# Design review: a nanobody against a Streptomyces M50 family metallopeptidase

## The starting design and how it sat

The starting design was a 116-residue nanobody (VHH), modelled against a largely helical surface of an M50 family metallopeptidase from Streptomyces. The target sequence may represent just one domain of that protein. All structures and changes in binding described here came from computation, not experiment.

Target sequence: MSDLRRAAEHEAAHAICAHVLGVRVRAVEVRSNGSGRTYYSREAWGAPRQMAPTTAAGDLWEREFSILPYIDEACSDLRDFERNHGLGALWQAERTARQILTRHRADVLRLADRLEREHFVRFT

Starting design: EVQLVESGGGLVQPGRSLTLSCAASGFTFSNSIMGWYRQAPGKQRELVAAILGGSSMYADSVKGRFTISRDNAKNSIYLQMNSLRPEDTALYYCAALLPFMDTLYWGQGTQVTVSS

Structure prediction before any mutation:
Amino acid sequence: MSDLRRAAEHEAAHAICAHVLGVRVRAVEVRSNGSGRTYYSREAWGAPRQMAPTTAAGDLWEREFSILPYIDEACSDLRDFERNHGLGALWQAERTARQILTRHRADVLRLADRLEREHFVRFT
Amino acid sequence: EVQLVESGGGLVQPGRSLTLSCAASGFTFSNSIMGWYRQAPGKQRELVAAILGGSSMYADSVKGRFTISRDNAKNSIYLQMNSLRPEDTALYYCAALLPFMDTLYWGQGTQVTVSS
């Protein structure tokens, strides 16, 4: 059980959800201390319908999809979600993200495997 | 019927503390996101703190001064507000996002006024 693996799965969930919804992902980064970030194109921030599920996807993965033990302190997405979308929209965004993550579970895990090895993955 | 009843507001001097309480009923408390919002005159309502399970988050303006907590046995959340400032003056609302609902439920609010 590793903070790096948890971060890798968390960020991979953001990246795969964005990709499926047509939001361009430039890169994904994770660090051994459990921090990470998904970098989107500038156009992402004008697409709230796509970004709300994308923003919700990381914590949702950890809560419902990951085989790692759930850790209650994984709530960084809530702050960003409230700022950009408002918490009232959270469950609807999670419904969309859940459908995507269910269909693309293998893609998330494959990207997480890469992130755990490489720590930084760039997309073109 | 979903009910959220806030209490604990009042008038206090800067630098003092208050504890807000919110008693909830009519829904499955443990599975809901609970939170505190506030609205100052002329401003938009803003999230102050939220709690889901054991995880909590805070607005930057209150981080380190305010603490949200939850007591599932009493179906209640609390907001401990320390080092209060005049800019914390607002109507404070308890809010709940119930599982499978697409909107927040609100209490009627409790006034907090921080003034000399």

Residues are numbered sequentially along each chain, not by an antibody convention. The target's W91 lay against the binder's I33 in CDR1 and L97 in CDR3, and formed hydrogen bonds with the binder's backbone at L97 and L98. From the framework, Y37 hydrogen-bonded to target E82, while L47 rested against target E82 and L87.

In CDR2, S55 met the target loop carrying D72 and C75, and M57 leaned on target L78 and R79. That arginine formed a salt bridge with the binder's D60 but also sat near the like charge of the binder's K63. Each trial made one edit to the baseline, meaning the best design up to that point.

## CDR3 beside target G88 and W91

Trial 1 swapped P99->W into the baseline, and the edit was predicted to impair binding. The CDR3 proline had only grazed target W91, and with tryptophan the binder could not be placed reliably. So faint a contact hardly explained the loss, though the rigid proline may have helped shape the loop.

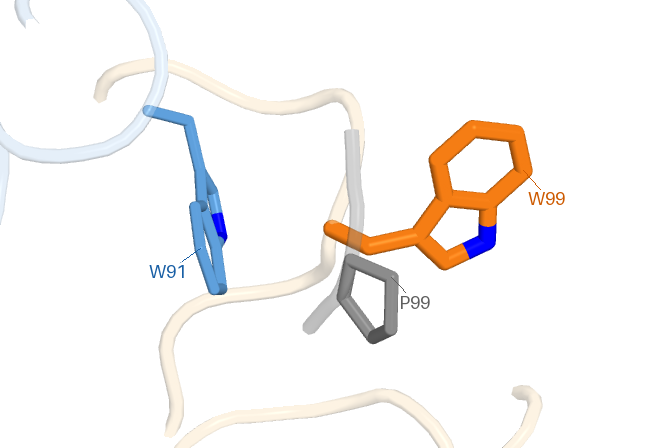
P99->W beside target W91, with the old side chain in gray, the new one in orange and the target residue in blue. Dashes in these pictures mark polar contacts in a single prediction; the text counts only contacts that most of the models share.

In trial 2, L97->Y yielded a binder expected to grip the target less firmly than the baseline. The leucine had nestled against target L90 and W91 while its backbone hydrogen-bonded to W91. The variant had no dependable binding geometry, but a plausible reading was that the larger, hydroxyl-bearing ring fitted this spot poorly.

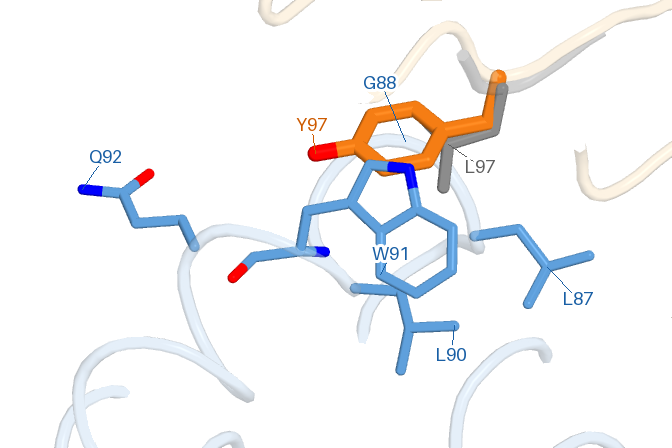
L97->Y laid onto the earlier design's pose, with target L87, G88, L90, W91 and Q92.

With L104->K in place in trial 3, predicted binding fell. This CDR3 leucine had made only glancing contact with target G88, and the lysine variant's position on the target was uncertain. The contacts offered little explanation, although a charge may have been unwelcome where a nonpolar side chain had been.

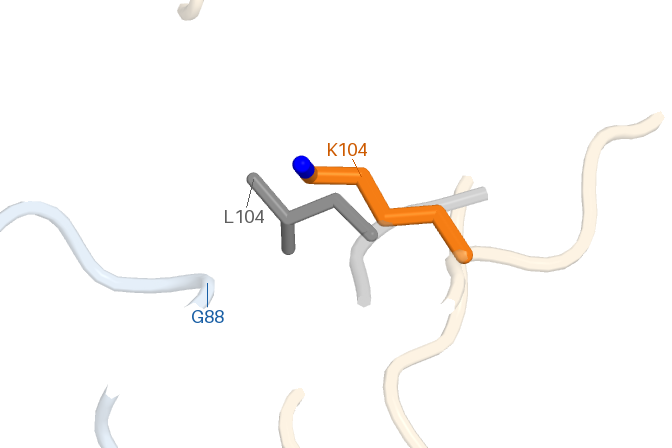
L104->K next to target G88.

For L97->D, in trial 4, the computed result was weaker binding. A short, charged side chain replaced the leucine that had lain against target L90 and W91, and no trustworthy complex emerged. Aspartate probably covered less of that hydrophobic surface, and a carboxylate is costly to remove from water.

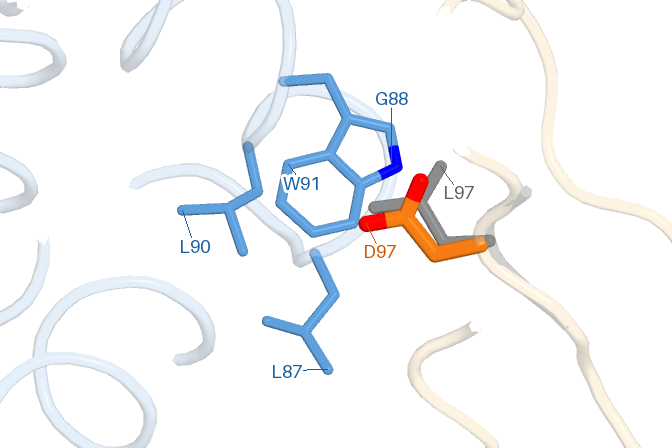
L97->D overlaid on the earlier design's pose, with target L87, G88, L90 and W91.

Introduced into the baseline in trial 5, L104->S reduced modelled binding. Where the leucine had brushed target G88, the serine's contacts could not be established. Because serine is small and neutral, this result pointed to the loss of leucine itself more than to the charge or length of lysine.

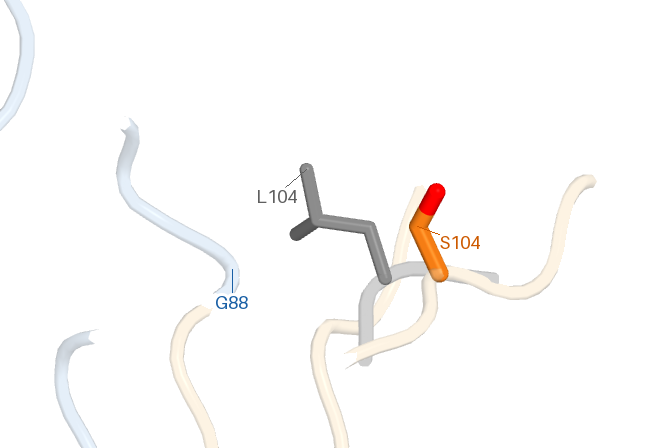
L104->S next to target G88.

## CDR2 near target R79

In trial 6, Y58->E gave a binder predicted to hold the target about as firmly as the baseline, and the edit was not kept. The tyrosine had skimmed target R79, whereas the glutamate made no lasting contact with the target. Placing an acid near an arginine was evidently not enough to produce a salt bridge.

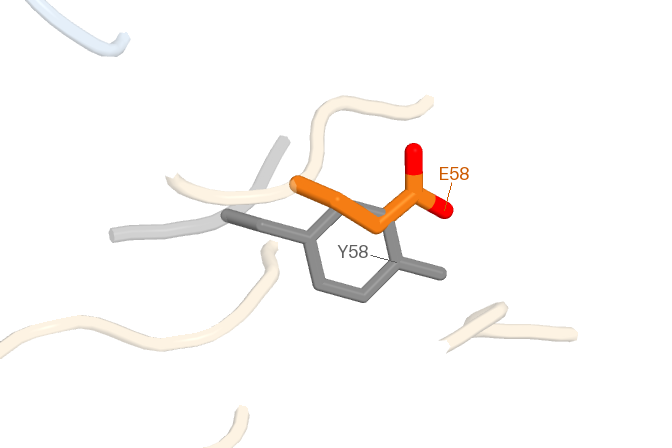
Y58->E, with no target residue close enough to be drawn.

## CDR1 and CDR3 along target L87 to R95

With L104->E in trial 7, predicted binding dropped. The leucine's light touch on target G88 gave way to a complex too uncertain to interpret. Positive, neutral polar and negative replacements had now all fared worse, suggesting that hydrophobic character mattered here, whether for meeting the target or for supporting CDR3.

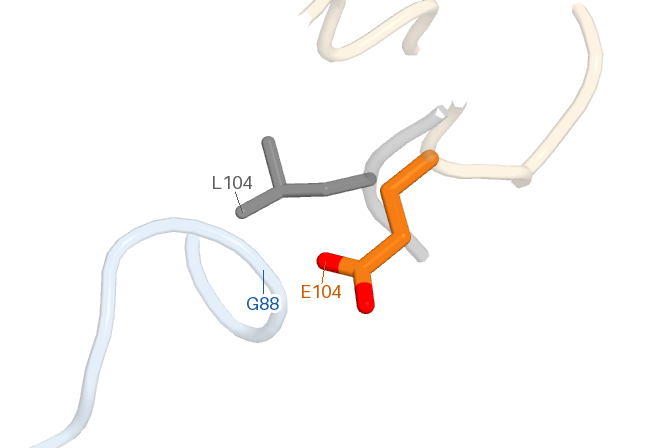
L104->E laid onto the earlier design's pose, beside target G88.

The calculation for I33->F, in trial 8, indicated weaker binding. The CDR1 isoleucine had rested on target W91, and the phenylalanine variant could not be positioned with confidence. Both side chains are hydrophobic, so the size or shape of the ring was the likelier problem.

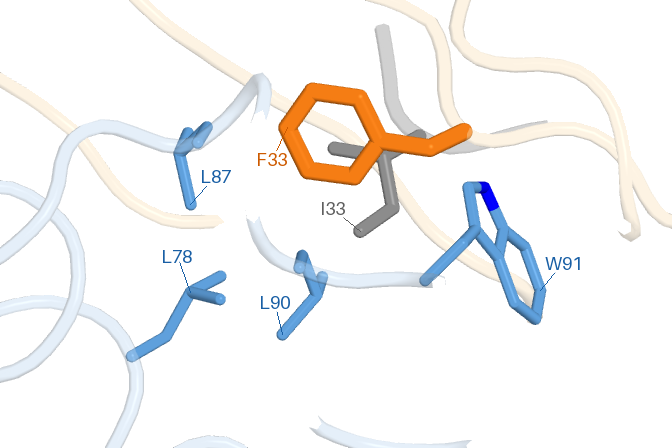
I33->F among target L78, L87, L90 and W91.

Substituted into the baseline in trial 9, L97->Q was predicted to hurt binding. No reliable arrangement replaced the leucine's contacts with target L90 and W91. Glutamine is uncharged and fairly close to leucine in size, which suggested that polarity was a liability here even without a charge.

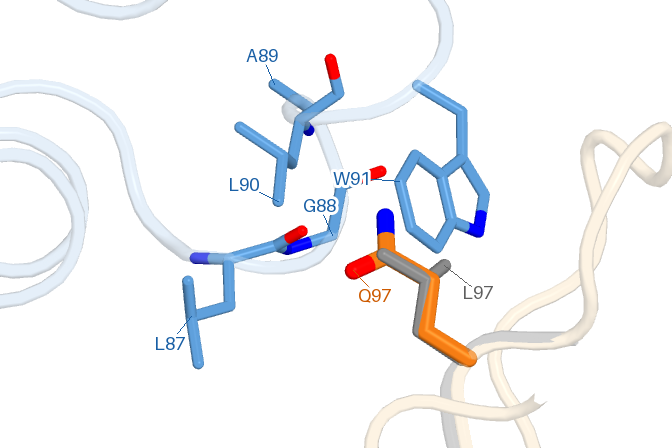
L97->Q overlaid on the earlier design's pose, with target residues L87 through W91.

In trial 10, D102->H produced a binder with a looser predicted grip than the baseline. The CDR3 aspartate had lightly touched target G88, W91, Q92 and R95, while the histidine variant's placement remained unresolved. Removing a negative charge near target R95 may have cost a useful attraction.

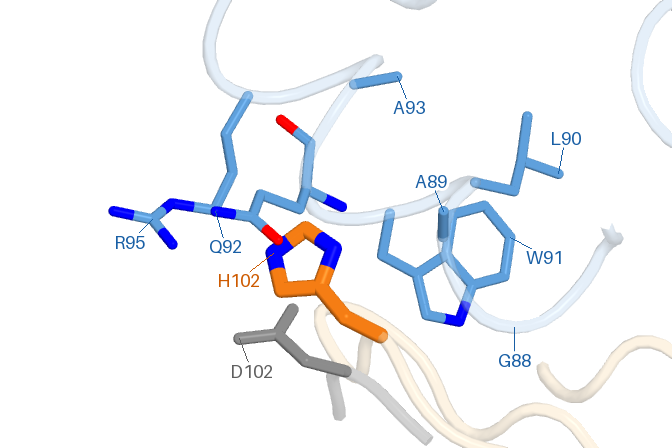
D102->H laid onto the earlier design's pose, with target residues including G88, W91, Q92 and R95.

With L97->K in trial 11, modelled binding declined, leaving the starting design as the baseline. The variant lacked a convincing fit, so its contacts could not be compared with those leucine had made to target L90 and W91. Presumably lysine's flexible, charge-tipped chain was a poor substitute for a compact hydrophobic group.

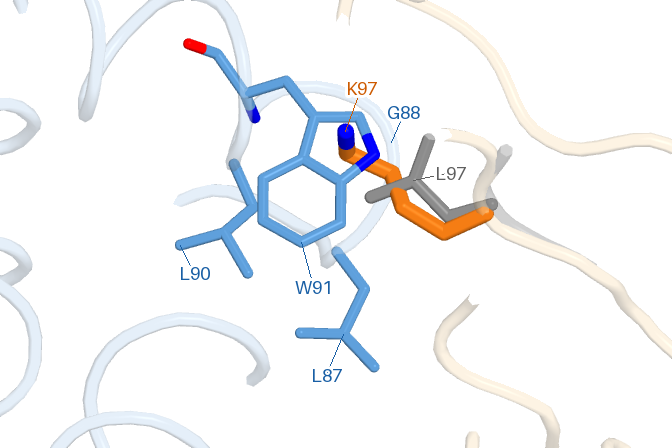
L97->K overlaid on the earlier design's pose, with target L87, G88, L90 and W91.

## CDR2 and the target loop at D72

For S55->G, in trial 12, the computed result was tighter binding, and the variant became the baseline. Serine had hydrogen-bonded to the backbone of target D72 and E73 and pressed against D72 and C75. Glycine instead made a backbone-to-backbone hydrogen bond with target D72, and the binder's K63 no longer sat close to target R79. Glycine's flexibility may have let CDR2 settle more comfortably, though relief of that charge repulsion could also have contributed.

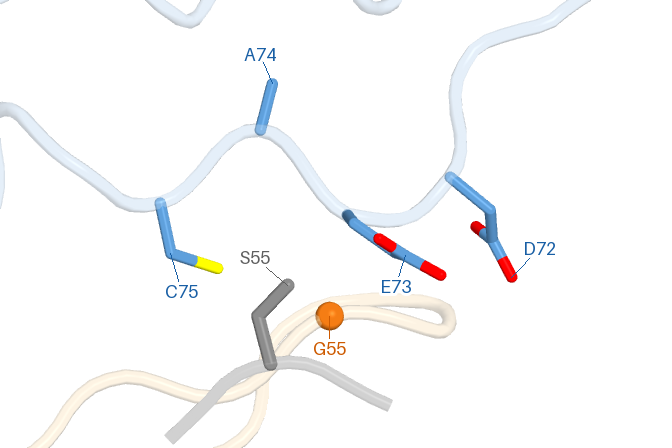
S55->G beside target D72, E73, A74 and C75.

Added to this baseline in trial 13, G54->R boosted predicted binding and was carried forward with G55. The glycine at position 54 had scarcely reached target D72, whereas arginine lay against it and formed a salt bridge. The gain probably came from giving an acidic loop residue a positive partner long enough to reach it.

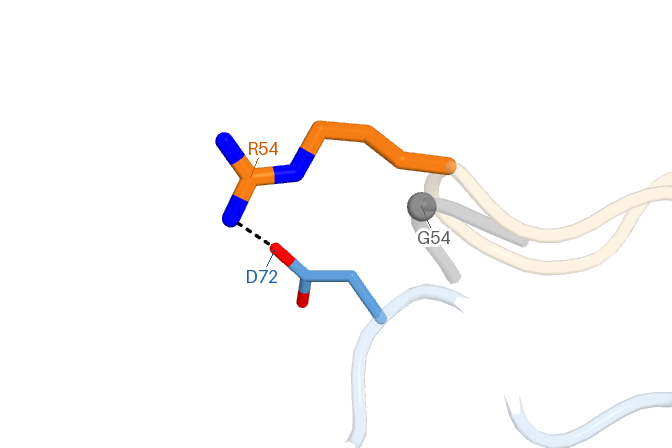
G54->R beside target D72.

## The hydrophobic surface around target L87 and W91

In trial 14, L104->S yielded a binder predicted to grip far less firmly than the baseline, which now carried R54 and G55. In this design the leucine sat against target L87, and the serine variant could not be docked with any certainty. That leucine-to-leucine contact offered a clearer reason for a hydrophobic preference than the starting design had, and may have accounted for the larger loss.

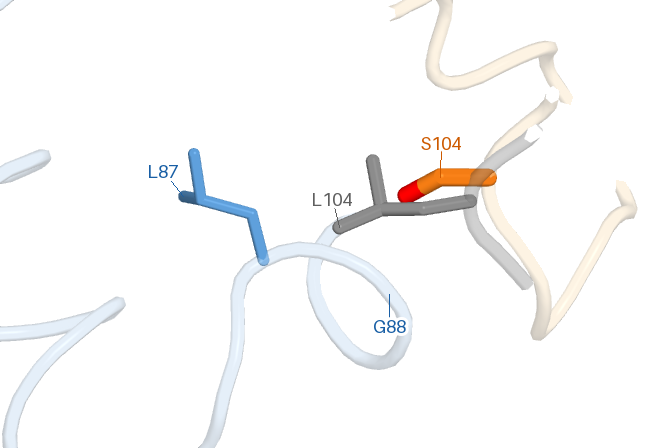
L104->S with target L87 and G88.

With I33->L in place in trial 15, predicted binding rose, and the edit joined R54 and G55 in the baseline. Isoleucine had contacted target W91, and leucine kept that contact while also reaching target L78. The two side chains are isomers that branch at different carbons. Together with the phenylalanine result on the starting design, this suggested that the site rewarded a particular aliphatic shape more than added bulk.

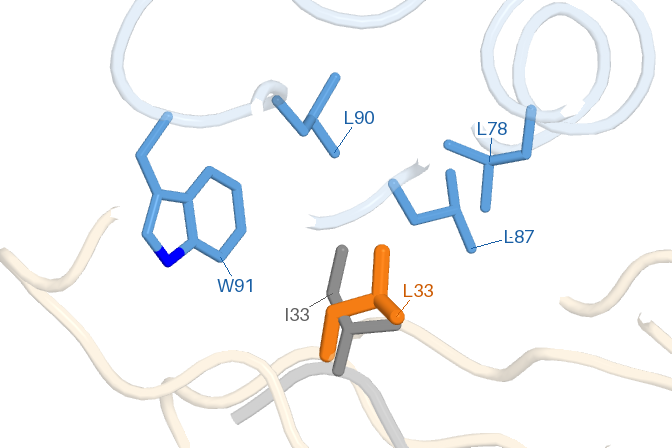
I33->L among target L78, L87, L90 and W91.

The calculation for M101->W, in trial 16, showed essentially unaltered binding, so the baseline kept its methionine. Either side chain at this CDR3 position merely brushed target W91. The binder's L33 picked up a contact with target L87, but the larger ring itself apparently found nothing more to engage.

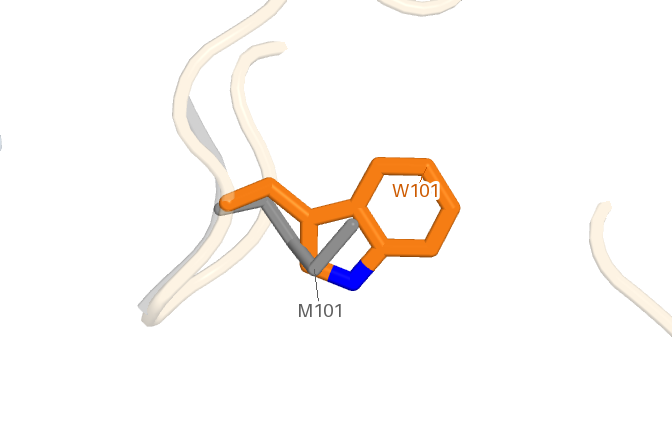
M101->W, with no target residue near enough to be drawn.

Swapped into the baseline in trial 17, L97->Y was predicted to impair binding severely and was not kept. Leucine had lain against target G88 and W91. Tyrosine retained both contacts, reached target L90 and hydrogen-bonded to the backbone of W91, while the binder's L33 gained contact with target L87.

Elsewhere, however, target W91 lost its contacts with the binder's L33 and L52 and its hydrogen bond to the backbone of the binder's L98. The tyrosine seemed to have made room for itself by disturbing the shared hold on that tryptophan. Judged only by the edited residue's own contacts, the variant would have looked like an improvement.

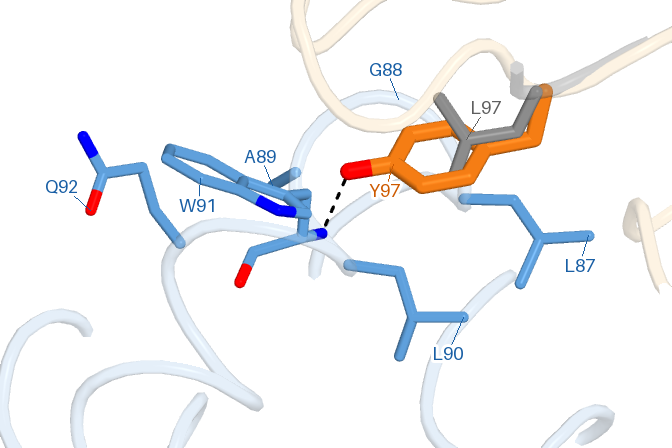
L97->Y with target residues L87 through Q92.

In trial 18, L52->N gave a binder expected to hold the target less firmly than the baseline, and it was set aside. The CDR2 leucine had rested against target R63 and W91, whereas asparagine only grazed target R63 and A74. The binder's L33 traded target W91 for L87, its L98 lost the backbone hydrogen bond to W91, and its D102 lost a salt bridge with target R95.

In exchange, the binder's F100 met target W91 and its T103 formed a backbone-to-backbone hydrogen bond with target G88. These gains apparently did not compensate, suggesting that a hydrophobic residue at position 52 helped organize the wider interface.

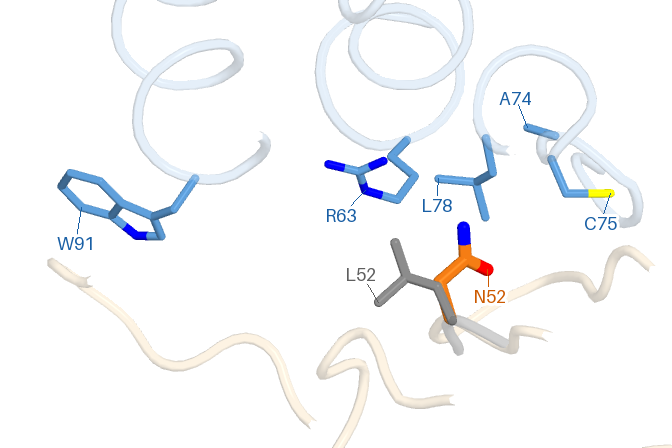
L52->N with target R63, A74, C75, L78 and W91.

## The interface as a whole

The best design in the series combined S55->G, G54->R and I33->L. Its predicted binding was far better than that of the start, although its interface was modelled with only moderate confidence.

Final design: EVQLVESGGGLVQPGRSLTLSCAASGFTFSNSLMGWYRQAPGKQRELVAAILGRGSMYADSVKGRFTISRDNAKNSIYLQMNSLRPEDTALYYCAALLPFMDTLYWGQGTQVTVSS

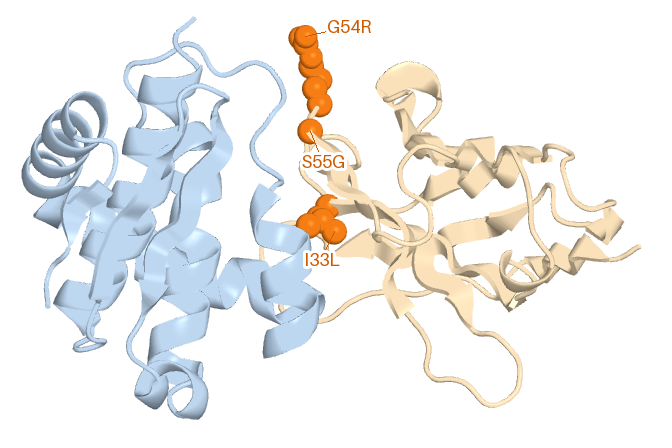
The whole final complex, with the target in pale blue, the binder in pale orange and the side chains that differ from the start as orange spheres.

The predictions favored a binder that surrounded target W91 with medium-sized aliphatic side chains: leucines at 33, 52 and 97, supported by a backbone hydrogen bond from L98. They also favored keeping the binder's P99 and L104, the latter lying against target G88 in the final model. Facing the target's D72 loop, the preferred pair was arginine at 54 for a salt bridge and glycine at 55.

Around this core, the binder's D102 paired with target R95 and its D60 with target R79, while its Y37, L47 and M57 covered target L78, R79, E82 and L87. Of those binder residues only D102 was edited, so the case for the others rested on modelled contacts alone. Binder positions 58 and 101 each tolerated the one replacement tried, without benefit. The predictions disfavored polar or charged replacements for the leucines at 52, 97 and 104, loss of the acid at 102, and bulky aromatic rings at 33, 97 and 99.